Mutating a nanobody against L-fucose mutarotase

The target is a bacterial L-fucose mutarotase: MQQYALTLDLKDDPQLIVEYEHYHQQVWPEVLAAIRHVGVLEMKIFRTGNRMFMLMETSDDYDPQRAAEYFQSDAKSQQWEKLMDKFQQRIVGAPADVKWVAMDCCFQLSGQ

The starting nanobody, numbered sequentially along its chain: EVQLVESGGGLVQAGGSLRLSCVASGITISDDVLAWYRQPPGNERDWVATIFGSNTWYADSVKGRFTVSRDNAKNTLYLQMNSLEPEDTATYYCWDLDNDIWGQGTLVTVSS

Structure prediction before any mutation:
């Protein structure tokens, strides 16, 4: 089992944030299926203000590059991403073609 | 020529009903993400409802009173508006996410 931590912002507009959260109360079944297909076992998205944090747990054979290629080829996932673009704000300095920015683990209590 | 054309707006008493239509031409909307927005006089455009496949989403202010639907054979998106309130007074627009096009709008006025 692998773990990934990622961050992304929302546009800082209360009405857009409310709309974004409404879509996440009932995520498109095709998007959920795609997420599970690439080996994501659990996904939680947290928010404070316009800042978001995603924690993912994945199968041991999960590969971020192969997952990205699958989502690019999946029409429903691309429609979902186009909808999400209305609400999402890129992290300043993020690599090209990346929305959710991978975060480094900078402290782990159990490794002390 | 690709267009969305709204119709069905008008003057209605509070508590009344209207059904708005949005007819698409030059595109087929059966697989598209479709939405209704509204712009109250002097205010920003607000999200109302979205339909994709068999799934629908509603803003809190309209949930239980409005129903979004579509007829793929007629290439038409609908908004059934029941229990109308003066606060529902706005120009209503349809939007096609996949083609990123808007209709011209249809005015709904709800009198007290």
């Amino acid at each position: 089992m692998q773990q990934y931590a990622l961050t992304l912002d929302l546009k800082d507009d209360p009405q857009l944030i409310v709309e974004y959260e409404h879509y996440h109360q009932q995520v498109w079944p095709e998007v959920l299926a795609a997420i599970r297909h690439v080996g994501v076992l659990e996904m939680k998205i947290f928010r404070t203000g316009n800042r978001m944090f995603m924690l993912m747990e994945t199968s041991d054979d999960y590969d971020p590059q192969r997952a990205a290629e699958y989502f690019q080829s999946d029409a429903k996932s691309q429609q979902w991403e186009k909808l999400m673009d209305k609400f999402q704000q890129r992290i300043v300095g993020a690599p090209a073609d990346v929305k959710w920015v991978a975060m480094d683990c900078c402290f782990q209590l159990s490794g002390q | 020529e690709v267009q969305l054309v709204e119709s069905g707006g008008g003057l209605v008493q509070a508590g009344g009903s209207l059904r708005l239509s949005c007819v698409a031409s030059g595109i087929t909307i059966s697989d598209d993400v479709l939405a209704w927005y509204r712009q109250p006089p002097g205010n920003e455009r607000d999200w109302v409802a979205t339909i994709f496949g068999s799934n629908t989403w509603y803003a809190d202010s309209v949930k239980g009173r409005f129903t979004v639907s579509r007829d793929n054979a007629k290439n038409t998106l609908y908004l059934q508006m029941n229990s109308l309130e003066p606060e529902d007074t706005a120009t209503y627009y349809c939007w096609d996410l996949d083609n990123d096009i808007w209709g011209q709008g249809t005015l709904v006025t709800v009198s007290s």

All structures and binding outcomes here come from computation, and none has been measured.

Round 1. With Leu97→Tyr in CDR3, the binder is predicted to bind much less avidly than the starting design, which is the current lead. Leu97 rests against the target's helical Lys82 and Leu83, and its backbone hydrogen-bonds to Lys82. The mutant cannot be placed reliably, so its contacts are unknown. Perhaps a large, rigid ring does not fit where leucine does.

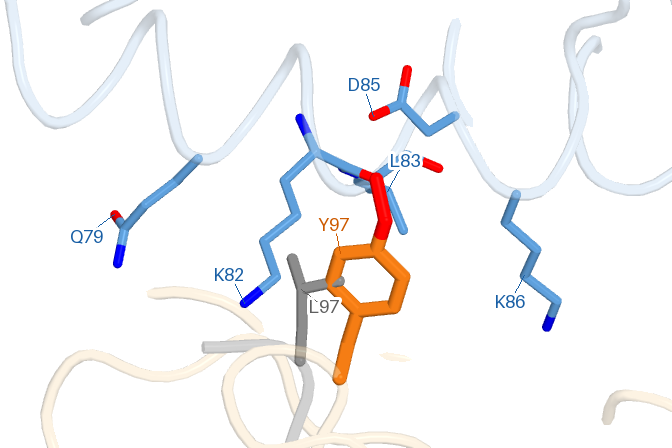
Leu97→Tyr near target Gln79, Lys82, Leu83, Asp85 and Lys86, with the old side chain gray, the new one orange and target residues blue. Only one of the repeated predictions is pictured each time, with dashes for its possible hydrogen bonds; a bond that most other predictions lack is treated as absent in the text.

Round 2. The predicted effect of Leu97→Asp/Asp98→Leu, judged against the current lead, is a large reduction in binding. In the lead, the binder's Asp98 touches and hydrogen-bonds to target Gln79, while its backbone bonds to Lys82. The swap yields no dependable pose. It puts charge at a hydrophobic contact and removes a polar side chain next door, and either could be responsible.

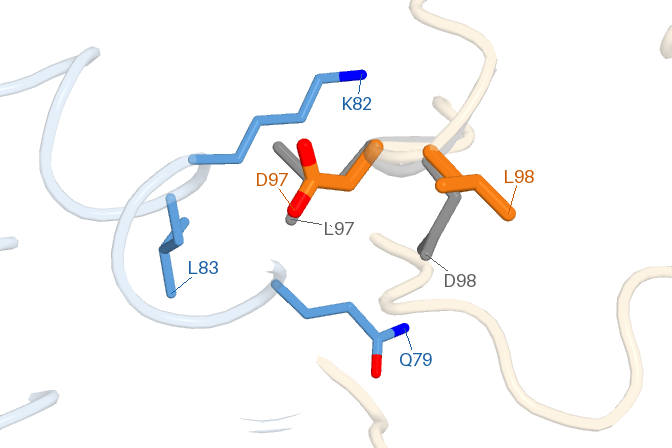
Leu97→Asp/Asp98→Leu laid onto the earlier design's pose, with target Gln79, Lys82 and Leu83.

Round 3. For Val33→Ile/Tyr58→Phe, the computed change in binding is a decrease. In CDR1, Val33 lies against Trp28 in a target loop, whereas isoleucine meets Gln79 instead. CDR2 position 58 only grazes target His22 with either ring. Elsewhere in the binder, Tyr37 trades packing for a hydrogen bond with target Lys86, Asp60 settles against His22, and Leu97 loses its backbone bond. The lost Trp28 contact is a plausible cause, but neither mutation is tested alone.

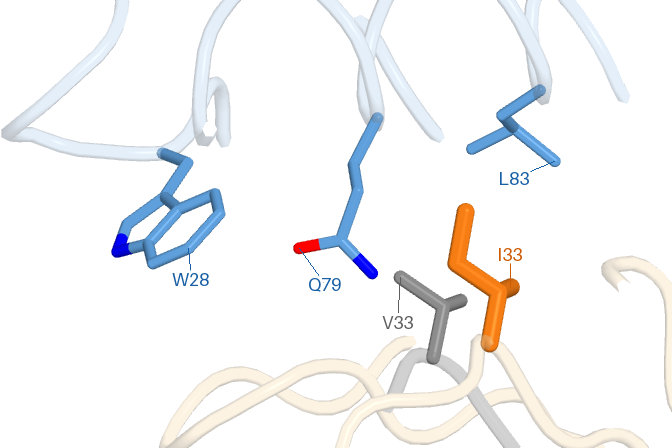
Val33→Ile with target Trp28, Gln79 and Leu83.

Round 4. Gly53→Asp in CDR2 leaves predicted binding about where it is. Glycine makes no lasting contact. Aspartate forms a salt bridge with target Lys76 but also approaches the negatively charged Glu30, so attraction and repulsion may cancel. The starting design remains the lead.

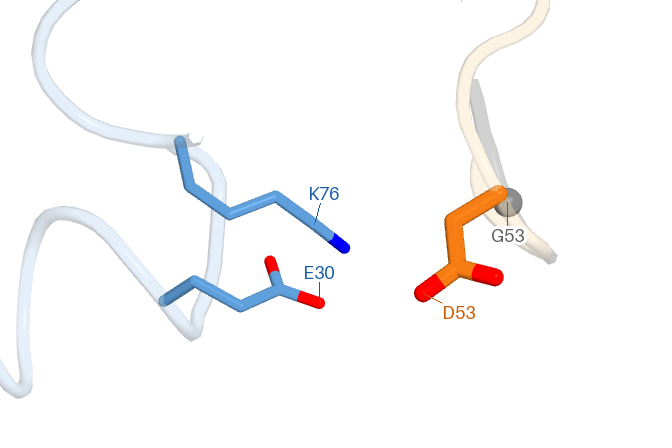
Gly53→Asp with target Glu30 and Lys76.

Round 5. If the binder takes on Val33→Pro/Thr50→Val, its engagement with the target is expected to be severely impaired. In the lead, CDR2's Thr50 both touches and hydrogen-bonds to the target's helical Tyr23. Valine has a similar shape but no hydroxyl, while proline could distort the backbone beside target Trp28. No trustworthy pose emerges, and the two effects cannot be separated.

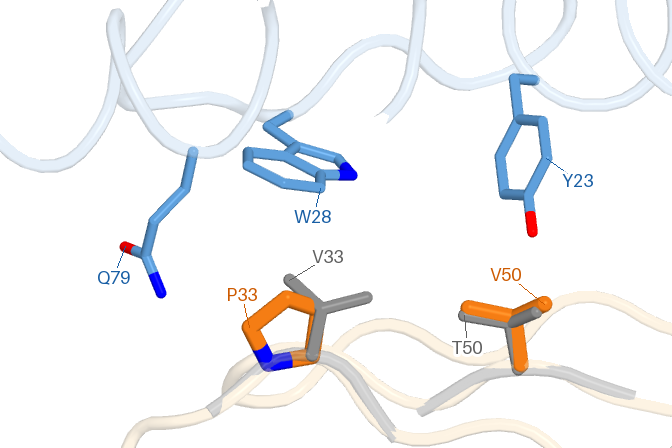
Val33→Pro/Thr50→Val laid onto the earlier design's pose, with target Tyr23, Trp28 and Gln79.

Round 6. The Leu97→Gln mutant should, by prediction, bind less avidly than the current lead. The binder adopts a different pose, in which Gln97 hydrogen-bonds to the backbone of target Arg90 and Val92 and leans on Val92. Together with rounds 1 and 2, this suggests that leucine's nonpolar, branched shape helps hold the original pose at target Lys82 and Leu83.

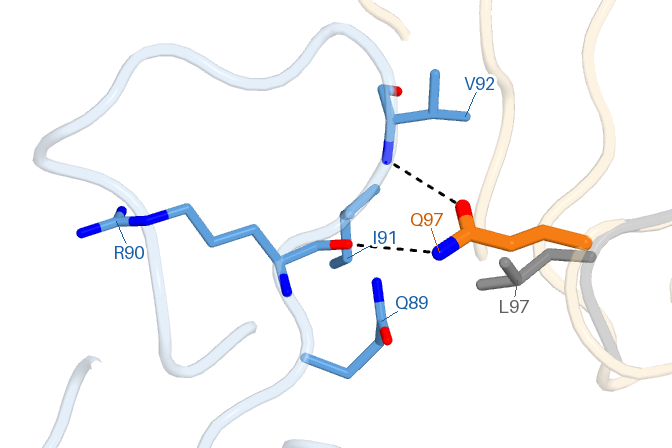
Leu97→Gln with the old binder laid onto the new pose, beside target Gln89, Arg90, Ile91 and Val92.

Round 7. With Phe52→Val in CDR2, the binder is predicted to bind more avidly. Phenylalanine touches target Trp28, Lys76 and Gln79, while valine keeps only Trp28. Lost contacts do not themselves explain a gain, but the ring may crowd a spot that a compact hydrophobic group fills comfortably. This mutant becomes the current lead.

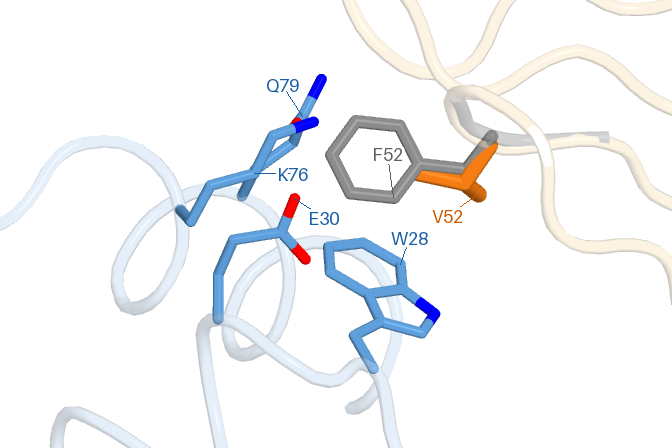
Phe52→Val with target Trp28, Glu30, Lys76 and Gln79.

Round 8. The modelled effect of Val33→Pro/Val52→Ile is a steep reduction in binding relative to the current lead. Both binder valines nestle against target Trp28, with Val33 now also reaching Gln79, but the mutant has no credible pose. Proline is a suspect because round 5 shares it, although the extra bulk at position 52 could also matter.

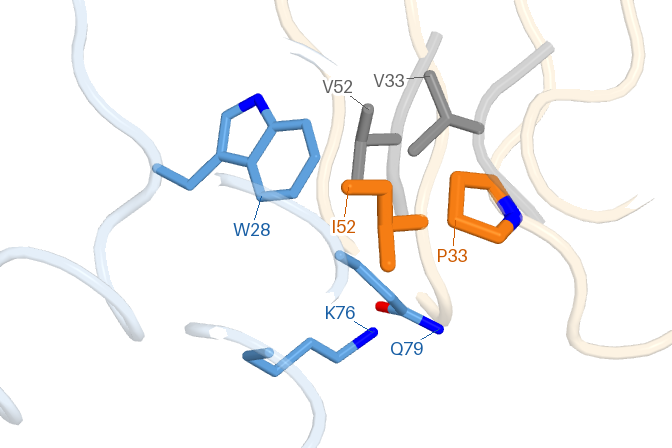
Val33→Pro/Val52→Ile with target Trp28, Lys76 and Gln79.

Round 9. For Val52→Lys/Asn99→Tyr, the computed change in binding is a large decrease. The binder's placement becomes uncertain. Lysine replaces the hydrophobic partner of target Trp28 with a long, positive side chain, which the nearby target Lys76 might repel. Asn99, in CDR3, has no persistent contact to lose.

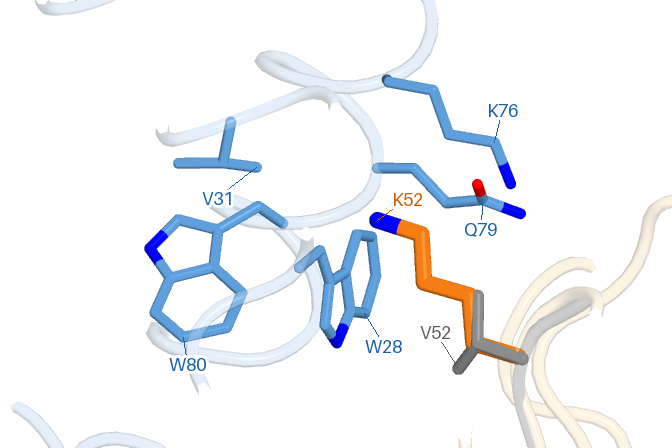
Val52→Lys laid onto the earlier design's pose, with target Trp28, Val31, Lys76, Gln79 and Trp80.

Round 10. Asn99→Tyr alone barely moves predicted binding. Neither side chain engages the target consistently, and the lead is unchanged. This control points to the binder's Lys52 as the likely cause of the loss in round 9.

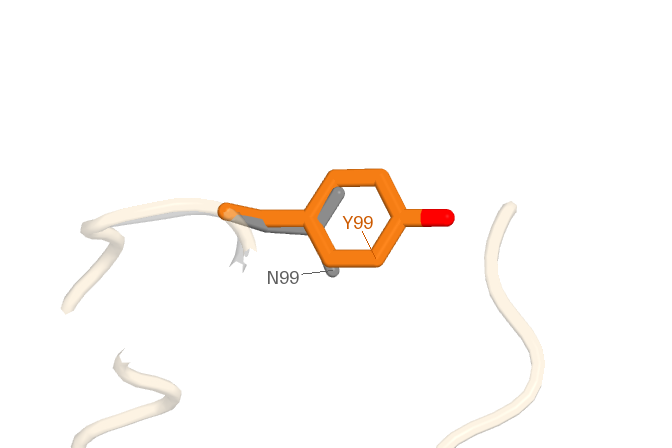
Asn99→Tyr, with no target residue close enough to draw.

Round 11. If the binder takes on Thr50→Ser/Gly53→Asp, its engagement with the target is expected to be enhanced. Serine keeps both the hydrogen bond and the packing with target Tyr23, and Asp53 again bridges to target Lys76 near Glu30. The backbone of binder Thr56 gains a hydrogen bond to target Gln26, while that of Leu97 loses its bond to Lys82. Asp53 was neutral in round 4, but position 52 then held phenylalanine, so serine cannot take sole credit. Both mutations join Val52 in the current lead.

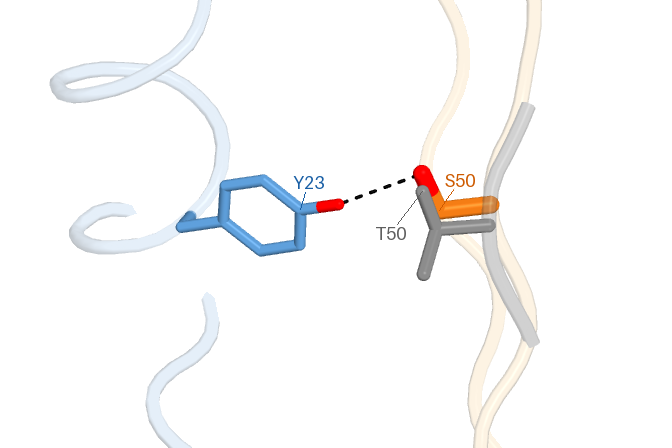
Thr50→Ser with target Tyr23.

Round 12. The Asn99→Tyr mutant, remade in this background, is predicted to bind much as the current lead does. Position 99 still makes no stable contact with either residue, so the mutation is not kept.

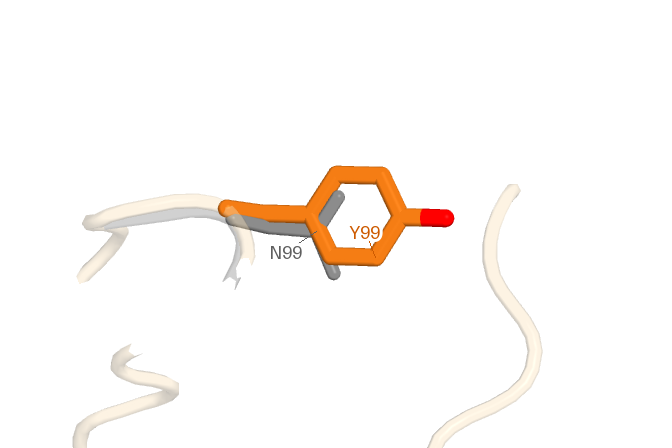
Asn99→Tyr, with no target residue within drawing range.

Round 13. With Ser50→Gly/Val52→Leu, the binder is predicted to bind far less avidly than the current lead. Glycine loses the hydrogen bond to target Tyr23 and scarcely reaches it, although framework Trp47 now contacts that tyrosine. Leucine, like valine, sits against target Trp28. The missing hydroxyl is the more visible change, but crowding at position 52 may contribute.

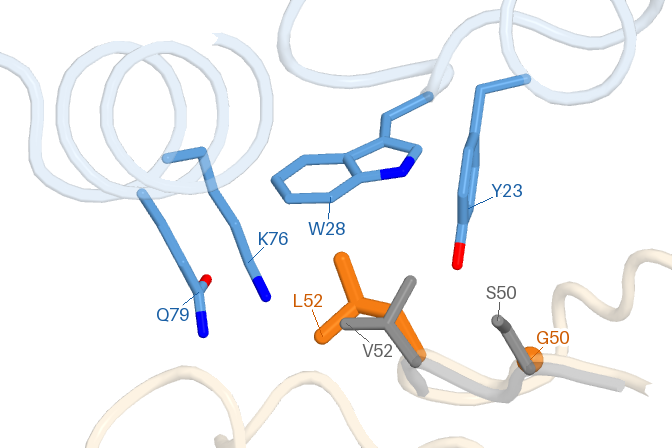
Ser50→Gly/Val52→Leu with target Tyr23, Trp28, Lys76 and Gln79.

Round 14. The computed effect of Ser50→Asn, judged against the current lead, is a large reduction in binding. Serine's fit against target Tyr23 gives way to an unresolved pose. Asparagine can also hydrogen-bond, so polarity alone seems insufficient. The site probably needs the short reach of a serine or threonine hydroxyl.

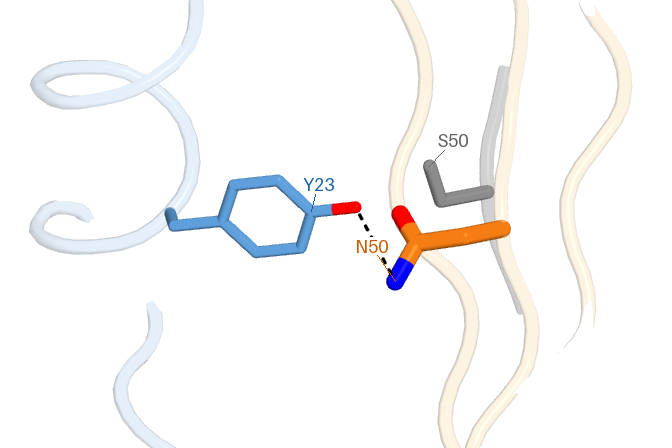
Ser50→Asn with target Tyr23.

Round 15. For Asp31→Asn/Tyr58→Trp, the predicted change in binding is essentially none. CDR1 position 31 hydrogen-bonds to target Gln79 through its backbone, which asparagine does equally well. Binder position 58 still only brushes target His22. Neither side chain appears to do much work, and the lead stands.

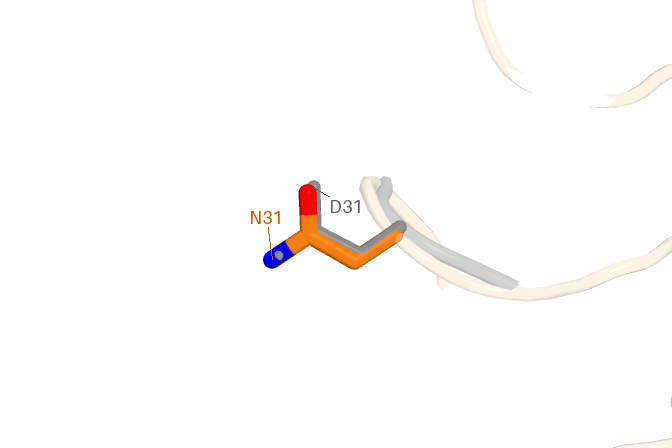
Asp31→Asn, with no target residue near enough to show.

Round 16. Asp98→Tyr pushes predicted binding sharply below that of the current lead. Tyrosine still touches and hydrogen-bonds to target Gln79, but the backbone bond to Lys82 disappears. The ring may displace CDR3, and losing a negative charge near that lysine could add to the cost.

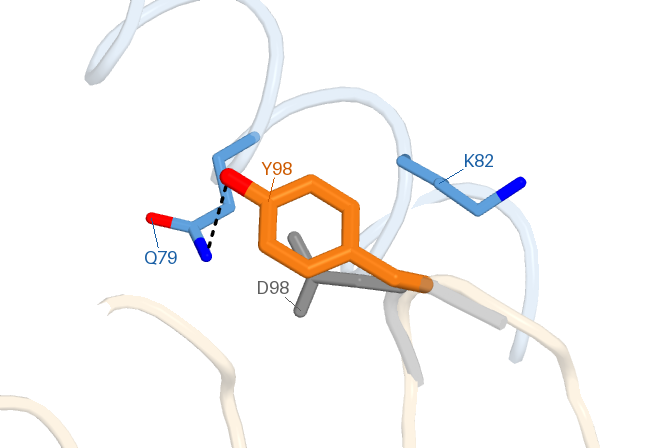
Asp98→Tyr with target Gln79 and Lys82.

The best design overall is the lead from round 11, carrying Thr50→Ser/Phe52→Val/Gly53→Asp. It has a confidently modelled interface and is predicted to bind far better than the starting nanobody.

Its sequence is: EVQLVESGGGLVQAGGSLRLSCVASGITISDDVLAWYRQPPGNERDWVASIVDSNTWYADSVKGRFTVSRDNAKNTLYLQMNSLEPEDTATYYCWDLDNDIWGQGTLVTVSS

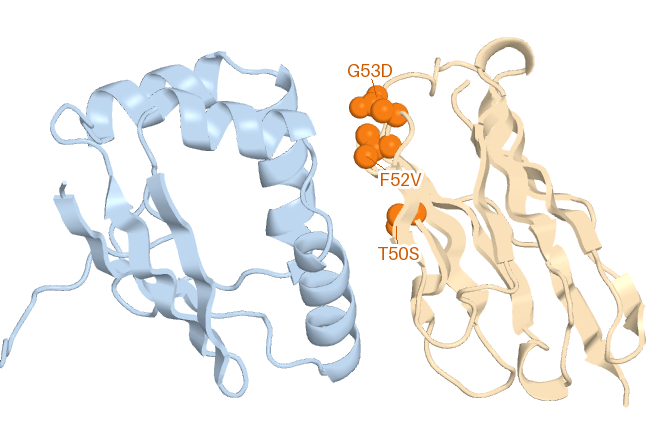
The final complex, with the target pale blue, the binder pale orange and the side chains that differ from the start as orange spheres.

Against this target, the predictions favor compact side chains in the binder's CDR1 and CDR2. Position 50 wants a small hydroxyl residue facing target Tyr23, and positions 33 and 52 do best with valine against target Trp28. Binder Asp53 pairs with target Lys76, though its own benefit is unproven. In CDR3, the predictions favor leucine at 97 against target Lys82 and Leu83, and aspartate at 98 beside Gln79 and Lys82.

Other binder residues support the modelled interface without having been varied. Trp57 lies across target Tyr23, Gln26 and Trp28, Trp47 meets Glu19 and His22, and Trp95 meets Lys86. Hydrogen bonds link binder Tyr37 to target Glu19 and Lys86, Asp46 to Gln15, Thr56 to Gln26, and Asp60 to His22.

The predictions argue against tyrosine at binder positions 97 or 98, glutamine at 97, asparagine at 50, and phenylalanine or probably lysine at 52. Proline or isoleucine at 33, glycine or valine at 50, and leucine or isoleucine at 52 are suspect, but appear only in paired mutations. The changes tried at 31, 58 and 99 offer no predicted gain.